The starting design is a 116-residue nanobody (VHH) that sits against a mostly helical face of the ATP-dependent Clp protease adaptor protein ClpS from Marinilabiliaceae. All structures here are models, and every effect on binding is predicted from them rather than measured.

The target sequence is: MVAFSKKWKKDELDKSTGKQKMLILHNDSVNSFDYVIKTLCEVCDHDTIQAEQCAFLTHFKGQCEIAVGEVADLVPLKNKLLNKNLIVSIH

The starting nanobody is: QLQLVESGGGLVQAGGSLRLSCTASGSVYMEGWFRQGPGKEREFVAYINADTGRKYYADSVKGRFTISRDNAKNTLYLQMNSLKSEDTAVYYCAAAKRDDVGESVWGKGTRVTVSS

A model of the two together, with the target as the first chain:
């Protein structure tokens, strides 16, 4: 299920009966803006605008929601991002 | 160390306009405005990518606020039109350099009060 990585709709999530979780990107002191943006586009299927927003918010607010879905759909994304040296968690 | 200085805040009537400025002491890559209203959390307002000119606005200000940058003066602007009482806040400039991997850089803020 990759629809959530291309389009985000909290209202639809709130009305779902399934267990929807959030994949959260956390700020770090290692990765540049450009690396984070590129990685989100590659792994989470963000367009450039979405990835840029997430990178900006993560840097200045400390974290950003980058994907939504069931745990089974988020775990592969989490593992790929961890392998690329980003700090992520499922909440 | 990158430093940011905001100016232009003040008291304005609802429906009025105000322009905020933020001058940076060094080169910037991503730059934007946040605001914190009374008893509220700091919220995103707008940002600009200084290299590409790409801009993004929070839904609450889209169509009323315009972010822009004068690269020669190294100054970020926020033109605020059609102001509402809900826009009352301390407005903070925020910036990062291209290779910035550390703490975010913030200005001290400039107060905007919108009276009805």

Numbering runs sequentially along each chain, without an antibody scheme. At the centre of the interface, binder Met30, Phe34, Phe44 and Tyr47 gather around target Phe56, while binder Phe34, Ala94, Ala96, Ser104 and Trp106 surround target Phe60. To one side, target Glu52 takes hydrogen bonds from binder Tyr47 and Asn49 and a salt bridge from binder Arg54. Elsewhere, binder Tyr29, Met30 and Ala96 meet target Phe33, binder Tyr29 and Arg98 engage target Asp34, and binder Val101 rests on the neighbouring target loop. This design is the first parent, and a candidate replaces the parent only by improving on it.

The first candidate carries A95T and V101E, and its predicted interaction with the target suffers. In the parent, Ala95 only grazes target Phe60, while Val101 lies across target Val30, Asn31 and Ser32. The candidate cannot be placed reliably, so there are no new contacts to read. A carboxylate may be costly to desolvate against that loop, but either substitution could be responsible.

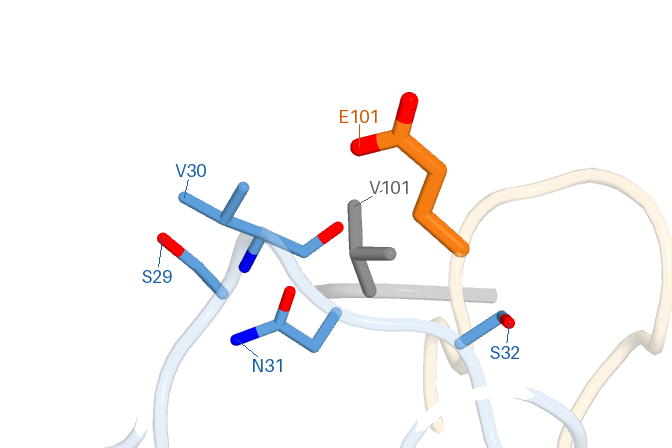
V101E beside target Ser29, Val30, Asn31 and Ser32, with the old side chain in gray, the new one in orange and the target residues in blue. Each close-up shows one of several predicted models, with close polar atoms joined by dashes; the text follows the consensus of the predictions, so the two can differ.

D100L with V101R is expected to leave affinity for the target about intact. Binder Asp100 has only a glancing contact with target Asn31, and Leu100 finds no lasting partner. Binder Arg101 keeps target Val30 but gives up Asn31 and Ser32, which suggests that full coverage of this loop is dispensable. The parent stays.

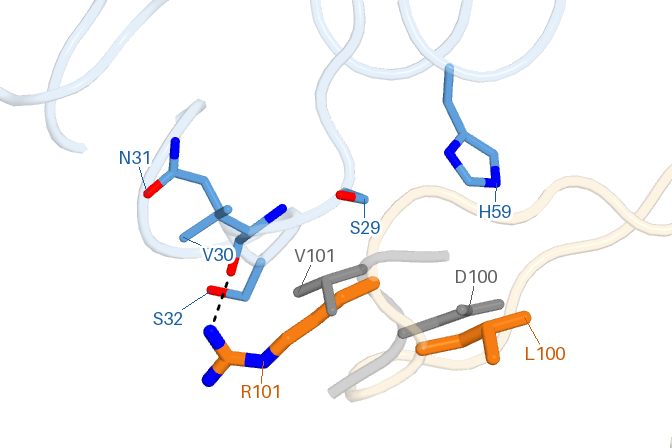
V101R and D100L, with target Ser29 through Ser32 and His59.

What E103D does in the model, basically, is leave binding as it was. The binder's glutamate just brushes target His59, and so does the aspartate. Shortening a marginal side chain while keeping its charge gives the interface little to respond to.

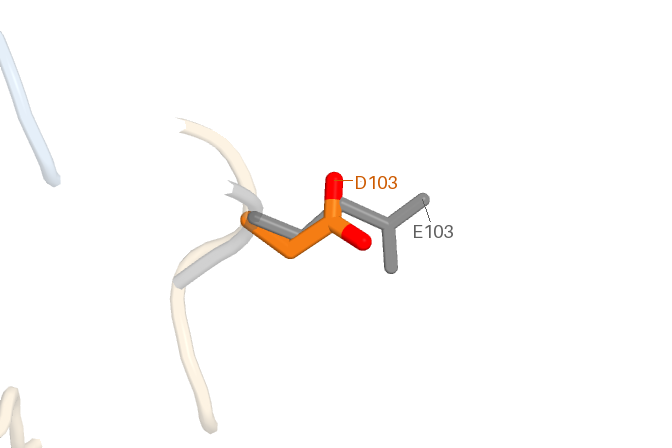
E103D in the binder, with no target residue close enough to be drawn.

Here R54N with V101P keeps predicted binding steady. Binder Asn54 replaces the salt bridge to target Glu52 with a hydrogen bond and stays against target Ile49. Binder Pro101 shifts along the target loop to Ser29, Val30 and Asn31 and adds a backbone hydrogen bond to target His59. The substitutions may each be neutral or may cancel, and the pair is not kept.

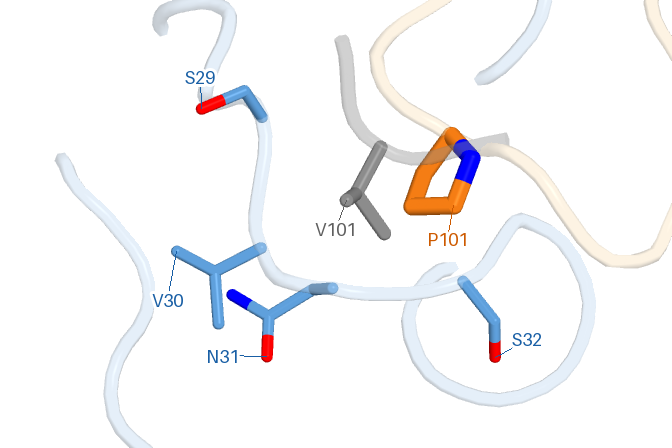
V101P beside target Ser29, Val30, Asn31 and Ser32.

For Y29K with R98Y, the call is that predicted binding is down. In the parent, Tyr29 leans on target Phe33 and hydrogen-bonds to target Asp34, which also pairs with binder Arg98. The candidate has no dependable placement. Replacing both partners of that aspartate plausibly costs more than a new lysine can repay, though the two effects cannot be separated.

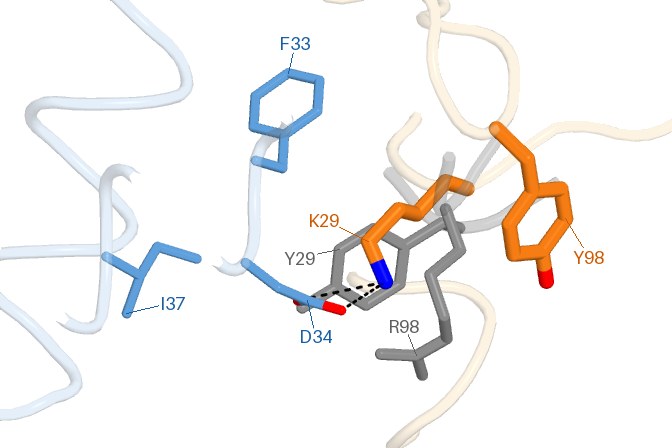
Y29K and R98Y, with target Phe33, Asp34 and Ile37.

With E31Q and R54N together, the modelled interaction benefits, and this candidate becomes the parent. Binder residue 31 only skims target Phe56 as either glutamate or glutamine. Binder Asn54 again keeps target Ile49 and exchanges the salt bridge to target Glu52 for a hydrogen bond. Removing a charge near the aromatic centre may help, especially as R54N brings no net gain alongside V101P. Still, neither substitution is tested alone, so the credit belongs to the pair.

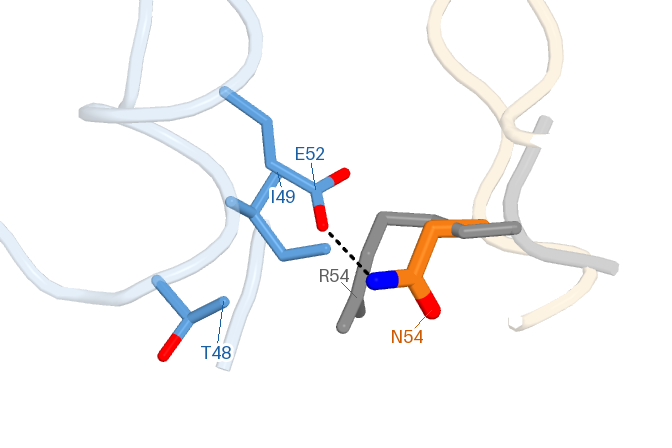
R54N beside target Thr48, Ile49 and Glu52.

Y47F with G102N is expected to leave affinity much as it is in this new parent. Binder Phe47 keeps the ring contacts with target Glu52, Gln53 and Phe56 but loses the hydrogen bonds to Glu52 and the Gln53 backbone. Binder Tyr56 moves from target Gln53 to Ile49 and Glu52, supplying a hydrogen bond to the glutamate that may compensate. Binder residue 102 stays peripheral, near target Ser29 instead of His59. Neither substitution is carried forward.

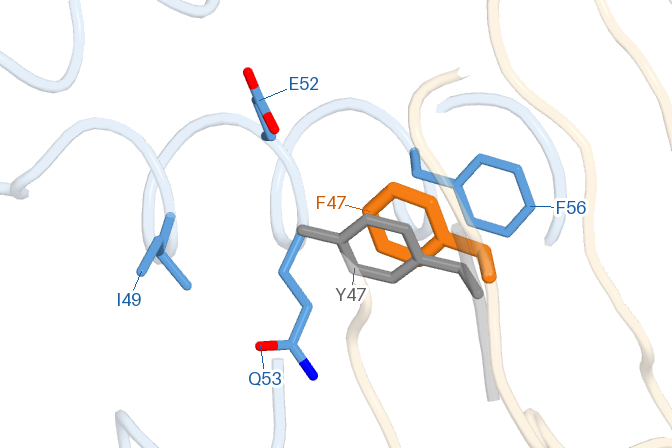
Y47F among target Ile49, Glu52, Gln53 and Phe56.

What G32H does is sharply reduce predicted binding. Binder Gly32 lies just within reach of target Phe56, and with histidine there the complex has no convincing arrangement. My reading is that glycine matters for the room it leaves: an imidazole could crowd the target's ring or the binder side chains around it.

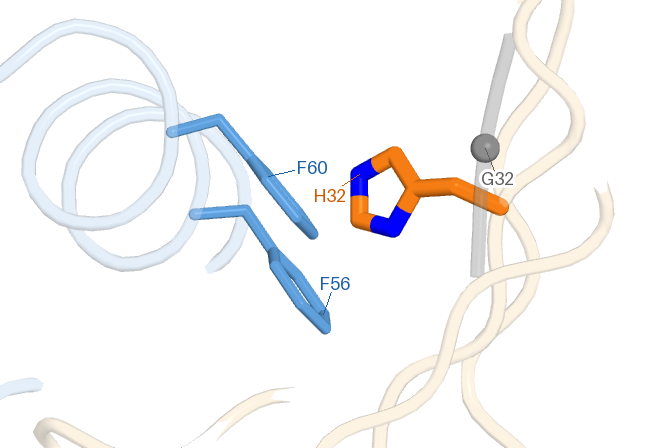
G32H beside target Phe56 and Phe60.

Here N49S with E103P lowers computed binding. Binder Asn49 hydrogen-bonds to target Glu52, whereas the shorter serine hardly reaches it. Binder Thr52 picks up a hydrogen bond to that glutamate, apparently without making good the loss. Binder Pro103 remains at the fringe of target His59, but it may constrain its own loop, and binder Val101 does lose target Ser29. Either change could contribute.

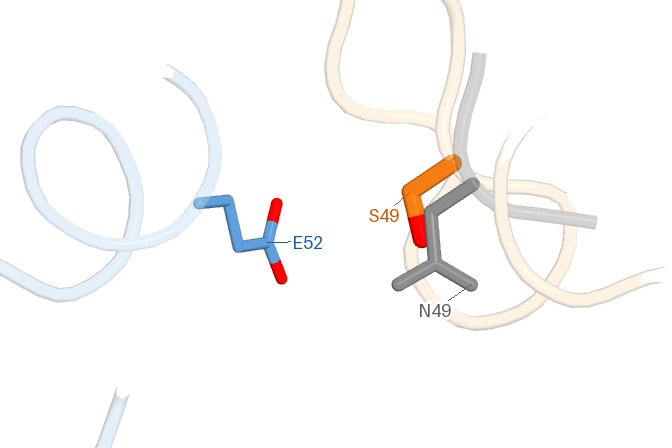
N49S beside target Glu52.

In the candidate with A96P and S104I, the predicted interaction suffers badly. The parent's Ala96 fits against target Phe33 and Phe60, and its Ser104 also lies against Phe60. No trustworthy placement emerges for the candidate. Proline could distort the backbone and isoleucine could overfill the space beside the ring, but both explanations are inferences.

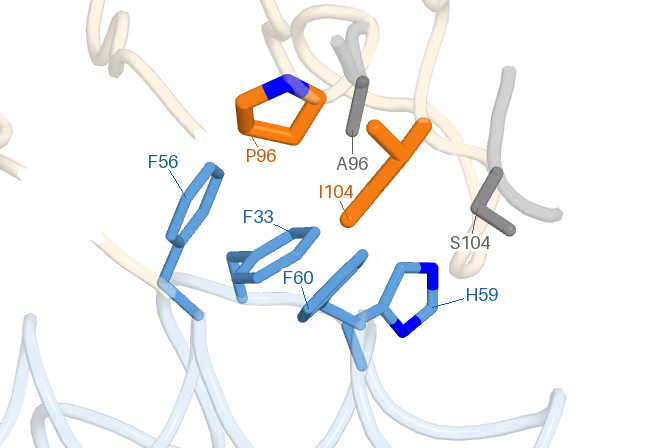
A96P and S104I, with target Phe33, Phe56, His59 and Phe60.

A95V in the binder is expected to leave affinity essentially intact. Like the alanine, valine makes only faint contact with target Phe60, so a little extra bulk seems acceptable. Binder Tyr47 loses its hydrogen bond to target Glu52, another sign that this particular bond can be spared. The parent keeps Ala95.

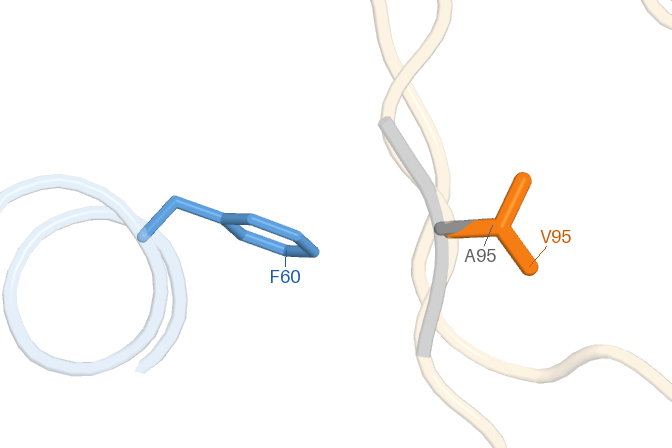
A95V beside target Phe60.

The effect of M30V, basically, is to reduce predicted binding. Binder Met30 spans target Phe33, Glu52 and Phe56, while valine reaches only the two rings. The hydrogen bond from binder Asn54 to target Glu52 also disappears. A long, flexible methionine probably fills this stretch of surface in a way that a short, branched side chain cannot.

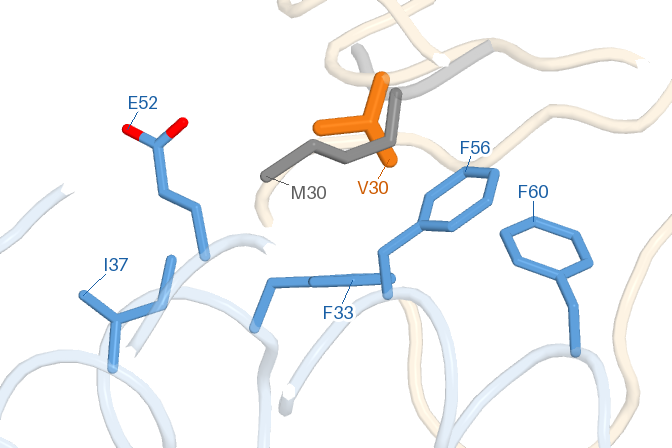
M30V among target Phe33, Ile37, Glu52, Phe56 and Phe60.

Here G32R with Y47K lowers modelled binding a great deal, and the candidate's position on the target is uncertain. The pair puts a long, charged side chain where binder Gly32 adjoins target Phe56, and removes the binder ring that covers target Glu52, Gln53 and Phe56. Given G32H, crowding at position 32 could be enough, so the cost of Y47K itself is unknown.

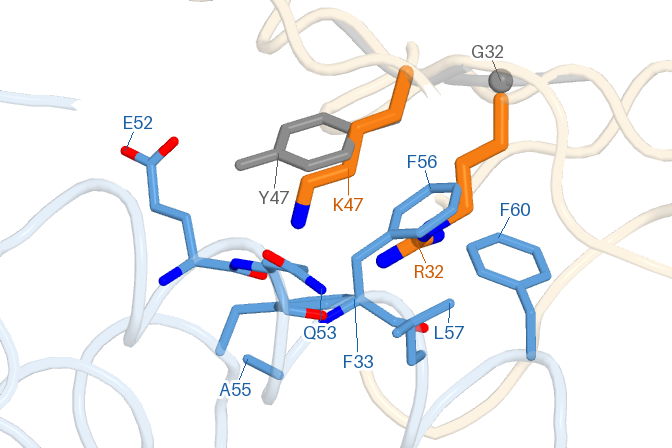
Y47K and G32R laid onto the parent's pose, with target residues including Glu52, Gln53, Phe56 and Phe60.

For Q31P with G32T, the prediction is that binding is far down. Both parent residues touch target Phe56 only lightly, and the candidate yields no reliable contacts to compare. Proline may disrupt the local backbone. Even so, histidine, arginine and threonine at binder position 32 all accompany large losses, consistent with a need for glycine's small size or backbone freedom.

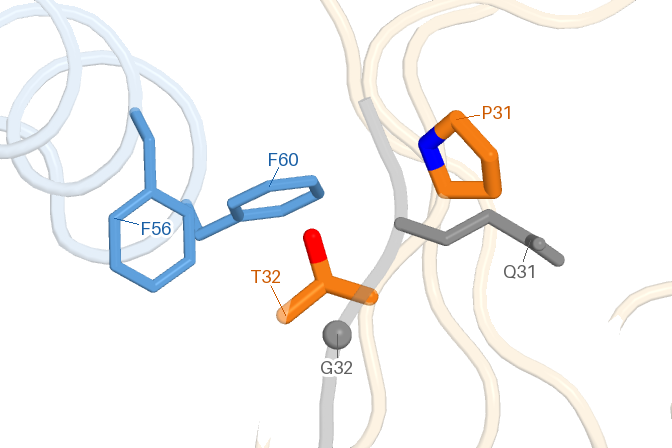
G32T and Q31P beside target Phe56 and Phe60.

With K55T and S104G, the predicted interaction benefits, and both pass into the parent. Binder Gly104 gives up serine's contact with target Phe60 and makes a backbone hydrogen bond to target His59, perhaps because the main chain can now approach more closely. Binder Thr55 just reaches target Ile49, whereas the lysine has no regular partner. Nearby, binder Asn49 and Asn54 settle against target Glu52 and binder Tyr56 against target Ile49, although binder Tyr47 loses its packing with target Gln53. The gain could come from either site.

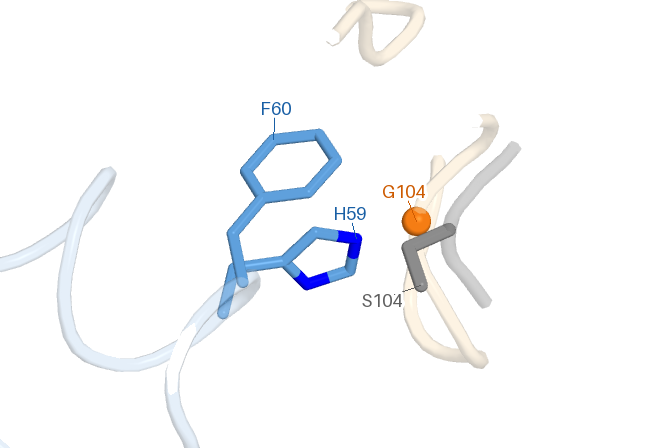
S104G beside target His59 and Phe60.

Y56D in the binder is expected to raise affinity for the target, and it too is carried forward. The tyrosine touches target Ile49 and Gln53, while the aspartate keeps only Ile49. Binder Phe44 and Tyr47 now close against target Gln53, and binder Tyr29 adds packing with target Asp34. Since the aspartate makes no salt bridge, I suspect that removing a bulky ring lets its neighbours seat better.

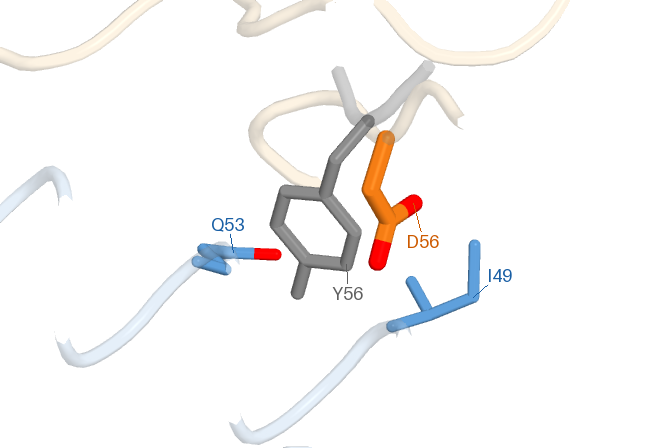
Y56D beside target Ile49 and Gln53.

What A96Y and V101F do together is reduce predicted binding. Binder Tyr96 keeps target Phe33 but meets His59 in place of Phe60. Binder Phe101 scarcely touches target Ser29, where valine rests on both Ser29 and Val30. Binder Tyr29 also loses target Phe33, and the salt bridge from binder Arg98 to target Asp34 breaks. One or both new rings seem to push this side of the interface out of register.

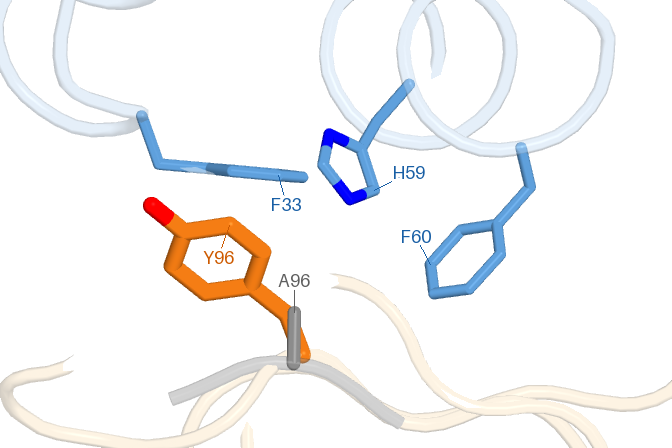
A96Y among target Phe33, His59 and Phe60.

Here N54Y lowers predicted binding steeply. The tyrosine still lies against target Ile49 but lacks the asparagine's hydrogen bond to target Glu52. The disturbance also spreads: binder Tyr29 leaves target Asp34 for Ile37, and binder Met30 loses target Phe33. Arginine and asparagine at this position both engage the glutamate, so the likely problem is a rigid ring that misses that partner and shifts the binder.

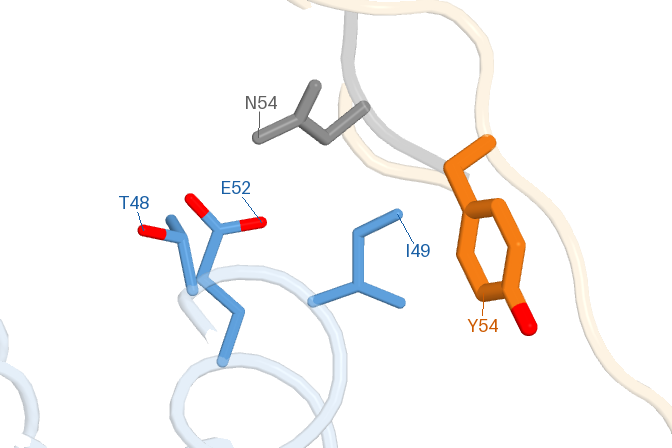
N54Y beside target Thr48, Ile49 and Glu52.

The best design overall is therefore the parent established by Y56D, carrying E31Q, R54N, K55T, Y56D and S104G. It is predicted to bind far better than the starting design, and its interface is modelled with confidence.

Its sequence is: QLQLVESGGGLVQAGGSLRLSCTASGSVYMQGWFRQGPGKEREFVAYINADTGNTDYADSVKGRFTISRDNAKNTLYLQMNSLKSEDTAVYYCAAAKRDDVGEGVWGKGTRVTVSS

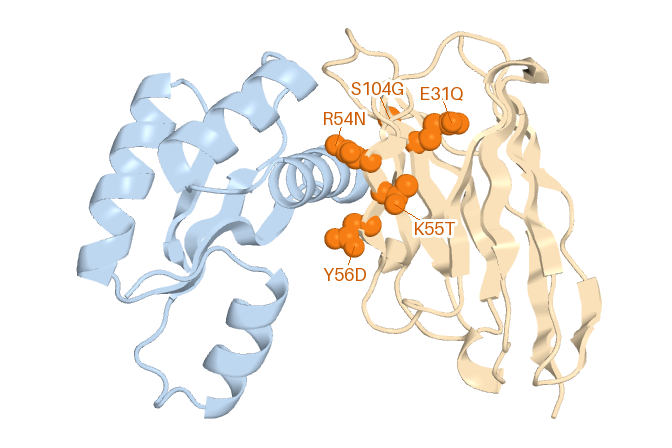
The whole final complex, with the target in pale blue, the binder in pale orange and the side chains that differ from the start as orange spheres.

For this target, the predictions favor a close hydrophobic fit around its Phe33, Phe56 and Phe60. The binder supplies that with aromatic residues at 34, 44, 47 and 106, a long, flexible Met30, and small residues at 32, 94 and 96. The evidence is most direct for Met30 and Gly32, whereas positions 34, 44, 94 and 106 are supported by their contacts alone.

Around that centre, the models favor polar partners for the target's acids: binder Asn49 and Asn54 for Glu52, and binder Tyr29 and Arg98 for Asp34. They prefer aspartate to tyrosine at binder position 56. Binder Gln31 helps in combination with Asn54, as does Thr55 with Gly104, whose backbone reaches target His59. The binder's Tyr47 hydroxyl appears optional, and positions 95 and 100 to 103 accept some substitutions without gain. The changes to avoid are adding a side chain at binder position 32, shortening Met30 to valine, placing tyrosine at 54 and, on the evidence of paired substitutions, crowding positions 96 and 104 or removing both partners of target Asp34.